# Minibinder substitutions against a bacterial SCP2 domain-containing protein

Target sequence: MAFKFPSDEWVKEFARQINSSKAYEESGKDWEGDWIFTVEADEAYPKTVYFFIGLYHGKVTDSAMIESEDAREAQYFMRGSFTTWRKTIEGKLDPIQGLMTRKFKLKGNLMKVLRYPRSAKELVNCVVRVPTEFPS

Starting binder sequence: MSKEVKKIFEEAKKEMDPEEQKMFEFLMERLAQLKDPEELDDFEEFLDELYEEEPKEFKKVFKVLKKIVKILKKKQ

The predicted pose of the binder on its target:
């Protein structure tokens, strides 16, 4: 069964993958900080979509598709085009590489993010495991 | 990686503590994957942002990485 990206059920399955990952539980055990991810409209998908993911001590505390960046309080905001997010979800773009080449933009403590490279890698492993259906 | 870049990388590591070396290797691995001149410019801007956030703790790492970026850009 595949989950349509972007959708509320997709982000909840991503959260389930994170919460079932022992590797993430260990690598993120000290992490405190909630995220809003913005999937910016582009030629492949004409609507901007927002996701909230709460991360605390190796677990997802909440996950939702939300209506705007102002719908939830968060400490980290990461935005990129739909096409950039698709590449990331397909395992074709490392999100740290995306930040370094300005395909992603981050608002929040960048140095703290870079100090958790194992967590970043395991989050990518988790997202790649989500059976994902993309709009054609 | 060119002999010049490799020499700079190895010499700089000798002057770094373990946490500096870890960050240096992490960023260097990703710098080595960059293919075109625009990505090198973007990475230099990324380093400038890091330098502004952490001017003391990893200053040496960022300075050396910027030196390497400039060398790579001249070889373009």
């Amino acid at each position: 069964m595949a989950f349509k990206f972007p959708s509320d059920e997709w982000v909840k399955e991503f959260a389930r993958q994170i919460n079932s990952s022992k590797a993430y539980e260990e690598s993120g055990k000290d992490w405190e900080g909630d995220w809003i991810f913005t999937v910016e409209a582009d030629e492949a998908y004409p609507k901007t979509v927002y996701f909230f993911i709460g991360l605390y001590h190796g677990k997802v505390t909440d996950s939702a598709m939300i209506e705007s960046e102002d719908a939830r309080e968060a400490q980290y905001f990461m935005r990129g085009s739909f096409t950039t997010w698709r590449k990331t979800i397909e395992g074709k773009l490392d999100p740290i590489q995306g930040l370094m080449t300005r395909k992603f933009k981050l608002k929040g403590n960048l140095m703290k993010v870079l100090r958790y490279p194992r967590s970043a890698k395991e989050l990518v492993n988790c997202v790649v495991r989500v059976p994902t259906e993309f709009p054609s | 990686m060119s002999k010049e870049v490799k020499k700079i990388f190895e010499e700089a590591k000798k002057e770094m503590d373990p946490e500096e070396q870890k960050m240096f290797e992490f960023l260097m691995e990703r710098l080595a994957q960059l293919k075109d001149p625009e990505e090198l410019d973007d990475f230099e801007e990324f380093l400038d942002e890091l330098y502004e956030e952490e001017p003391k703790e990893f200053k040496k790492v960022f300075k050396v990485l910027k030196k390497i970026v400039k060398i790579l850009k001249k070889k373009q």

All structures and binding outcomes here are computed, not measured.

## Design 1

The template, meaning the best binder so far, is initially the starting sequence. Its Phe43 (helix 3) rests against target Met100, with a hydrogen bond between their backbones, and its loop residue Glu54 touches target Met111. What do p.Phe43Leu and p.Glu54Ile do to binding?

They impair predicted binding. Both new side chains reach the same methionines, but the backbone hydrogen bond disappears, as does the salt bridge from binder Glu57 to target Arg115. The added hydrophobicity may not repay these polar losses.

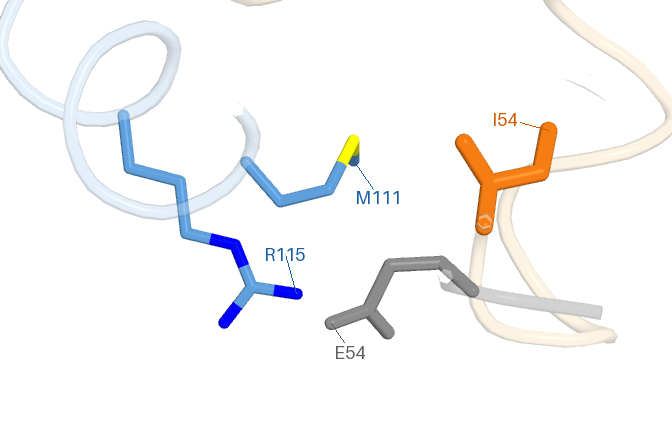
The p.Glu54Ile substitution beside target Met111 and Arg115, with the old side chain gray, the new one orange and target residues blue. Each close-up shows one of several predicted models, with close polar atoms joined by dashes; some don't hold up in repeat predictions, and the text doesn't count them.

## Design 2

Binder Arg30 (helix 2) forms a salt bridge with target Asp94, lies against Ile96, Gln97 and Met100, and hydrogen-bonds to Gln97 through a backbone group. Binder Phe62 (helix 4) touches target Met111. Should p.Arg30Leu with p.Phe62Tyr be considered a downgrade?

Yes, a large predicted downgrade. The binder cannot be placed reliably, so its new contacts are unknown. Leucine cannot supply arginine's charge, a plausible cause, though the added tyrosine hydroxyl could also matter.

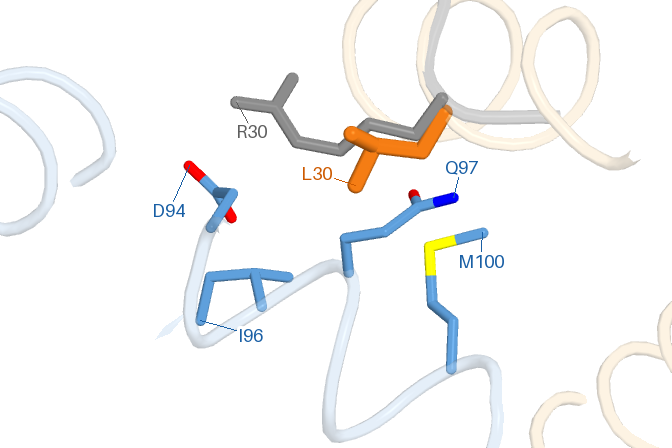
The p.Arg30Leu substitution with target Asp94, Ile96, Gln97 and Met100.

## Design 3

Binder Leu27 (helix 2) touches target Met100, and binder Glu49 (helix 3) pairs with target Arg102. After p.Leu27Ile and p.Glu49Asp, does the binder hold the target more or less avidly?

Less avidly, the prediction suggests. The hydrophobic contact and the salt bridge both survive, so contacts do not explain the decline. Both new residues generally favor helices less, which might contribute.

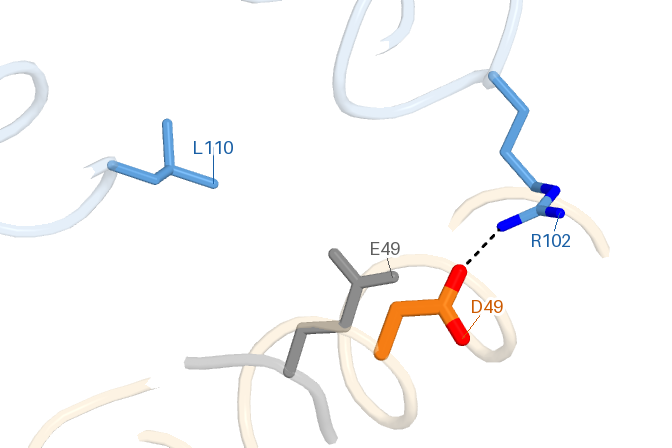
The p.Glu49Asp substitution with target Arg102 and Leu110.

## Design 4

Binder Leu31 (helix 2) has no consistent partner on the target, while binder Glu53 (helix 3) touches target Leu110 and hydrogen-bonds to the Met111 backbone. Does binding rise after p.Leu31Ala and p.Glu53Lys?

No, predicted binding stays about flat, and the template is retained. Ala31 only grazes target Met100, and Lys53 makes no lasting contact. The Glu53 hydrogen bond therefore looks dispensable, unless the alanine offsets its loss.

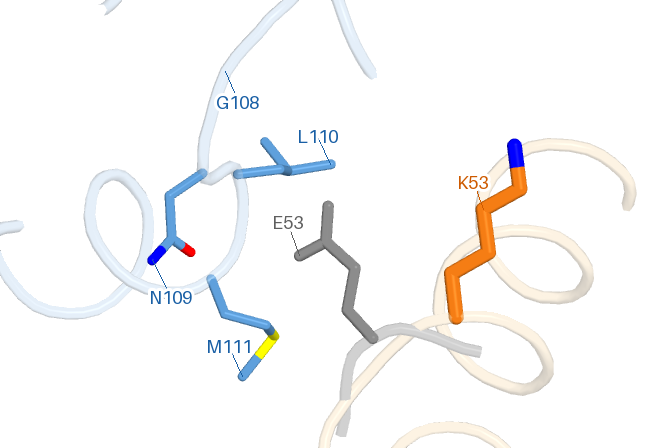
The p.Glu53Lys substitution with target Gly108, Asn109, Leu110 and Met111.

## Design 5

On binder helix 3, Asp42 lies against target Thr101 and Arg102, and Glu49 forms a salt bridge with that arginine. Good or bad for binding: p.Asp42Glu with p.Glu49Ile?

Neither, by prediction, so the template stands. Ile49 merely brushes target Arg102, but the longer Glu42 keeps the aspartate's contacts and gains a salt bridge to the arginine. One acidic partner may be replacing another.

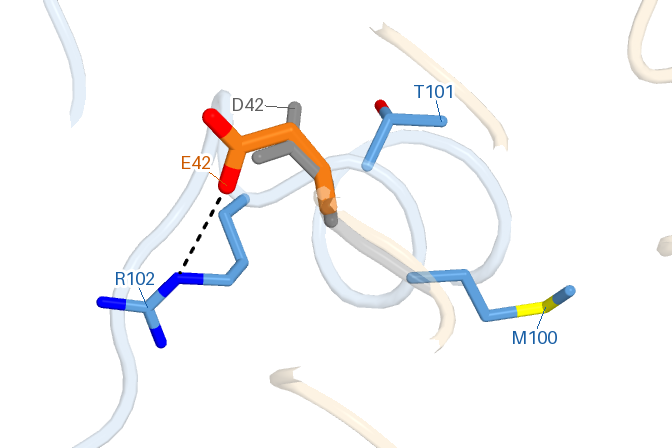
The p.Asp42Glu substitution with target Met100, Thr101 and Arg102.

## Design 6

Binder Leu27 meets target Met100, and binder Glu54 meets target Met111. What effect do p.Leu27Met and p.Glu54Gly have on binding?

They weaken it in the model. Met27 still reaches Met100, but Gly54 loses touch with the target. Binder Pro55 picks up Met111 and Phe26 gains target Leu114, while binder Leu50 lets go of Leu114. Glycine may loosen the loop, though its effect is not isolated.

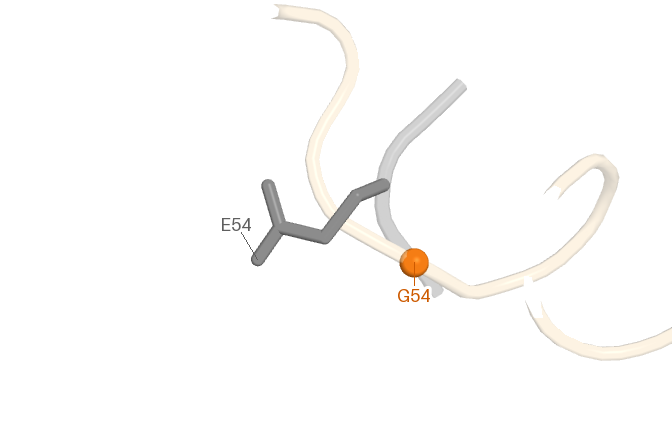
The p.Glu54Gly substitution, with the old binder overlaid on the new pose and no target residue near enough to draw.

## Design 7

Binder Phe43 has side-chain contact and a backbone hydrogen bond with target Met100, while binder Glu54 touches target Met111. Is p.Phe43Leu with p.Glu54Leu a step down from the template?

Yes, a predicted step down. The leucines reach the same methionines, but the backbone bond and the bridge from binder Glu57 to target Arg115 vanish, despite a new hydrogen bond from binder Gln33 to target Gln97. The resemblance to Design 1 casts suspicion on Leu43, although both designs also put a hydrophobic residue at 54.

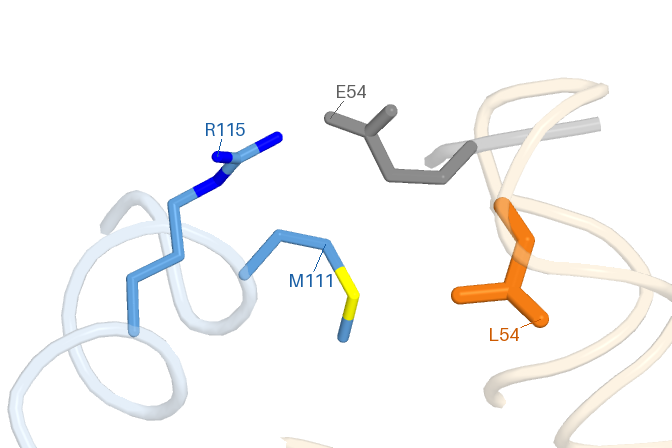
The p.Glu54Leu substitution with target Met111 and Arg115.

## Design 8

On binder helix 2, Phe26 sits against target Ile96 and Pro117, and Gln33 skims target Gln97. After p.Phe26Met and p.Gln33Lys, is binding more or less avid?

Much more avid, the prediction suggests, and this becomes the template. Met26 keeps Ile96 and Pro117 and adds target Leu114, although binder Leu27 eases away from target Met100. Flexible methionine may fit this hydrophobic patch better than a rigid ring. Lys33 still only skims Gln97, but its contribution cannot be excluded.

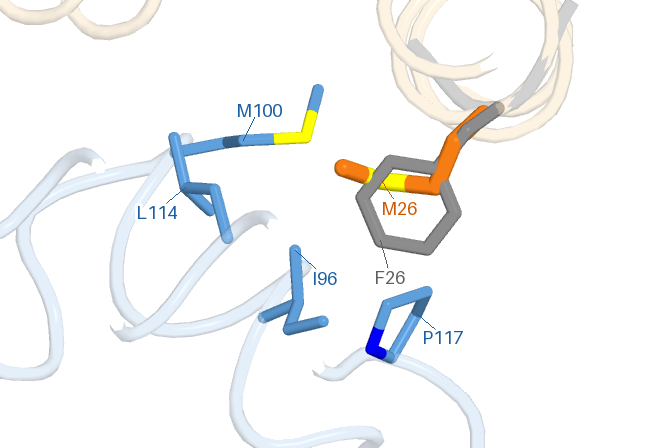
The p.Phe26Met substitution with target Ile96, Met100, Leu114 and Pro117.

## Design 9

Binder Asp42 contacts target Thr101 and Arg102, and binder Glu45, also on helix 3, forms a salt bridge with Arg102. Does binding rise with p.Asp42Ile and p.Glu45Tyr?

No, it is predicted to fall. Ile42 keeps the aspartate's contacts, but Tyr45 leans on the arginine without pairing with its charge. The backbone bond from binder Phe43 to target Met100 also goes. Removing both acids beside a positive residue is a likely cost.

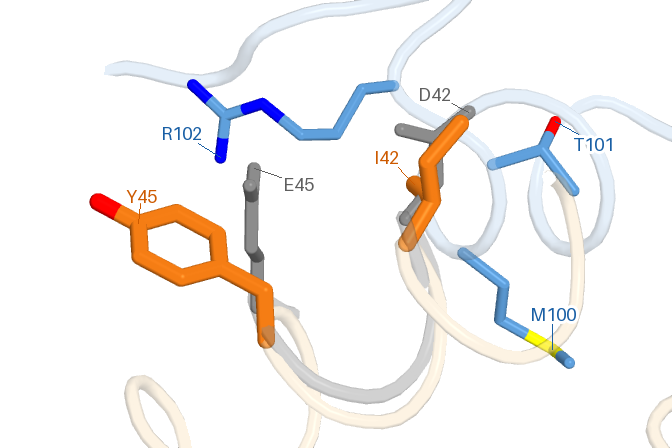
The p.Asp42Ile and p.Glu45Tyr substitutions with target Met100, Thr101 and Arg102.

## Design 10

In the current template, binder Leu27 only grazes target Met100, and binder Glu39 (helix 3) touches target Thr101. Are p.Leu27Met and p.Glu39Asp good or bad for binding?

Neither, computationally, and the template stays. Met27 settles against Met100, and Asp39 keeps Thr101 while pairing with target Lys103. Losses may cancel these gains: binder Met26 trades target Ile96 for Met100, Phe43 loses its backbone bond, and Glu54 leaves target Met111.

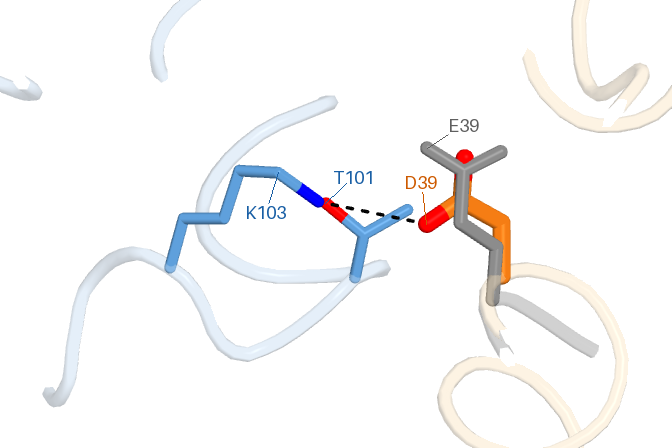
The p.Glu39Asp substitution with target Thr101 and Lys103.

## Design 11

Binder Glu49 pairs with target Arg102, and binder Glu54 rests against target Met111. What do p.Glu49Val and p.Glu54Val do to binding?

They sharply impair predicted binding. Val54 still touches Met111, but Val49 hardly reaches Arg102 and cannot form a salt bridge. Unlike in Design 5, no new acid compensates, which may explain the difference, though Val54 could share the blame.

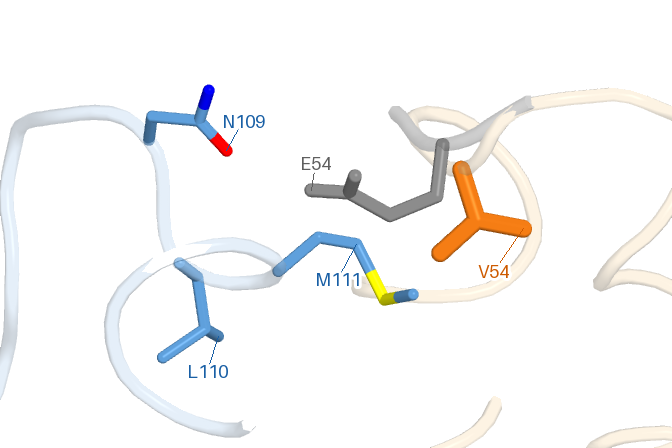
The p.Glu54Val substitution with target Asn109, Leu110 and Met111.

## Design 12

Binder Arg30 pairs with target Asp94 and contacts Ile96, Gln97 and Met100, while binder Glu49 pairs with target Arg102. Do p.Arg30Met and p.Glu49Ala amount to a downgrade?

Yes, a large one by prediction. Met30 retains contact with Ile96 and Met100 and the backbone hydrogen bond to Gln97, but Ala49 disengages, and binder Met26 loses target Ile96. Neither salt bridge survives, suggesting that hydrophobic contact alone cannot replace these charges.

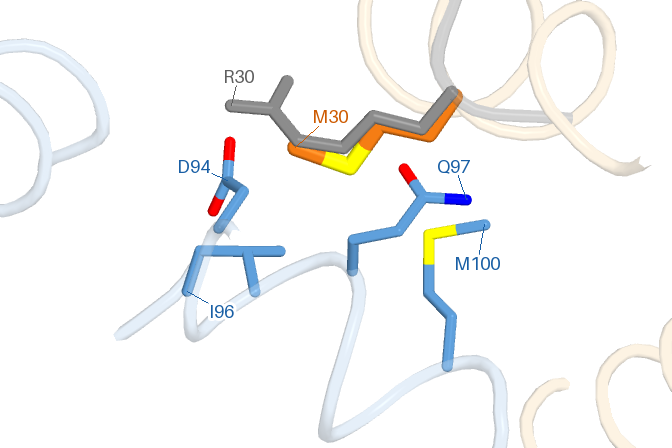
The p.Arg30Met substitution with target Asp94, Ile96, Gln97 and Met100.

## Design 13

Binder Lys33 brushes target Gln97, and binder Glu54 touches target Met111. After p.Lys33Ser and p.Glu54Tyr, does the binder hold on more or less avidly?

Apparently neither: modelled binding is about unchanged, and the template remains. Ser33 hydrogen-bonds to Gln97, while Tyr54 lies against target Leu110 and Met111 and hydrogen-bonds to the Leu110 backbone. Binder Leu50 loses Met111. The new bonds may gain little over bonds to water.

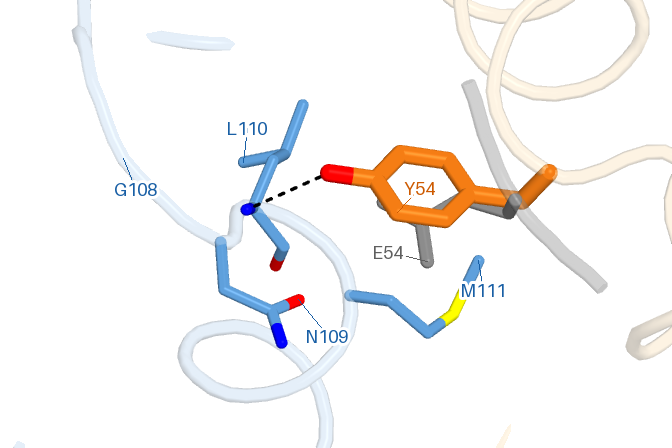
The p.Glu54Tyr substitution with target Gly108, Asn109, Leu110 and Met111.

## Design 14

Binder Leu31 lightly touches target Met100, and binder Leu34, in the loop after helix 2, skims target Gln97, Met100 and Thr101. Does binding rise after p.Leu31Ala and p.Leu34Ile?

Yes, it is predicted to rise, making this the new template. Ala31 stays marginal, but Ile34 sits firmly against Thr101, and binder Leu27 regains its hold on Met100. Isoleucine's branching may suit this spot, or the smaller alanine may let its neighbors settle.

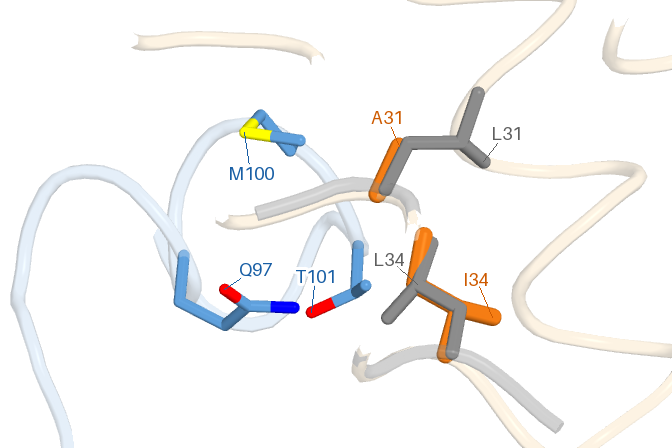
The p.Leu34Ile and p.Leu31Ala substitutions with target Gln97, Met100 and Thr101.

## Design 15

Binder Met26 contacts target Ile96, Leu114 and Pro117. Binder Glu39 touches target Thr101 and, in this template, pairs with Lys103. Good or bad for binding: p.Met26Leu with p.Glu39Tyr?

Very bad, according to the prediction. Leu26 keeps Leu114 and Pro117 but misses Ile96, and Tyr39 finds no stable partner. Binder Phe46 also loses target Leu114. Both leucine's shorter reach and the missing charge could contribute.

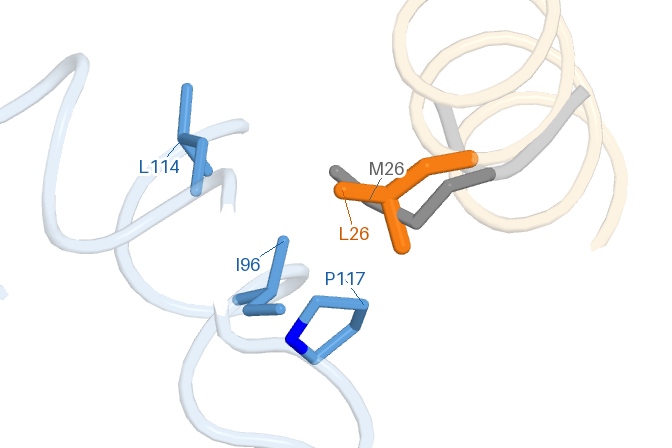
The p.Met26Leu substitution with target Ile96, Leu114 and Pro117.

## Design 16

On binder helix 3, Asp42 touches target Thr101 and Arg102, while Leu50 lies against target Leu110, Met111 and Leu114. What do p.Asp42Ala and p.Leu50Val do to binding?

They enhance predicted binding and are carried forward. Ala42 keeps both contacts, while Val50 only grazes Leu110 and Met111. Binder Phe46 gains target Arg102 but loses Leu114, Phe43 loses its backbone bond, and Glu54 leaves Met111. These contacts do not explain the gain, though alanine may stabilize the helix. The Phe43 bond appears not to be essential.

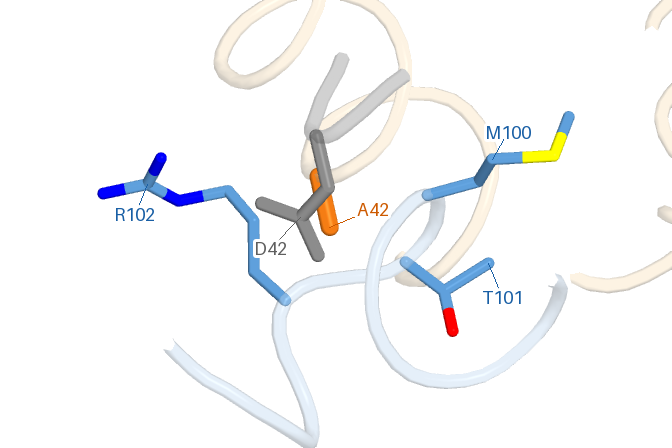
The p.Asp42Ala substitution with target Met100, Thr101 and Arg102.

## The final binder

Design 16 is the best overall, with a confidently modelled interface and far better predicted binding than the start. It carries p.Phe26Met, p.Leu31Ala, p.Gln33Lys, p.Leu34Ile, p.Asp42Ala and p.Leu50Val.

Final sequence: MSKEVKKIFEEAKKEMDPEEQKMFEMLMERAAKIKDPEELDAFEEFLDEVYEEEPKEFKKVFKVLKKIVKILKKKQ

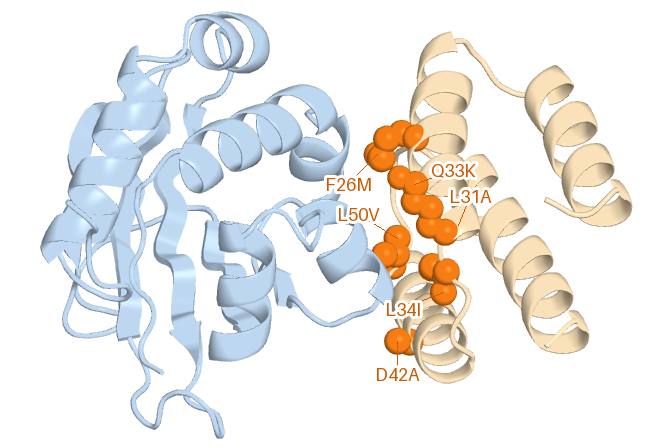
The final complex, with the target pale blue, the binder pale orange and side chains that differ from the start as orange spheres.

## What the target wants

The predictions favor hydrophobic side chains over the target's nonpolar helical surface. Flexible binder Met26 spans target Ile96, Leu114 and Pro117, with Met23 also on Leu114. Binder Leu27, Phe43 and Phe46 gather around target Met100, while Phe58 and Phe62 cover Met111. Binder Ile34 meets target Thr101, and smaller residues are accommodated at binder positions 31, 42 and 50.

They also favor complementary charges: binder Arg30 for target Asp94, an acid at binder 39 for Lys103, Glu45 and Glu49 for Arg102, and Glu57 for Arg115.

Because substitutions come in pairs, individual effects remain inferences. Still, the predictions argue against replacing binder Arg30, removing salt bridges to target Arg102 without compensation, and putting leucine at binder 43 alongside an aliphatic residue at 54. Extra contacts alone do not ensure better predicted binding.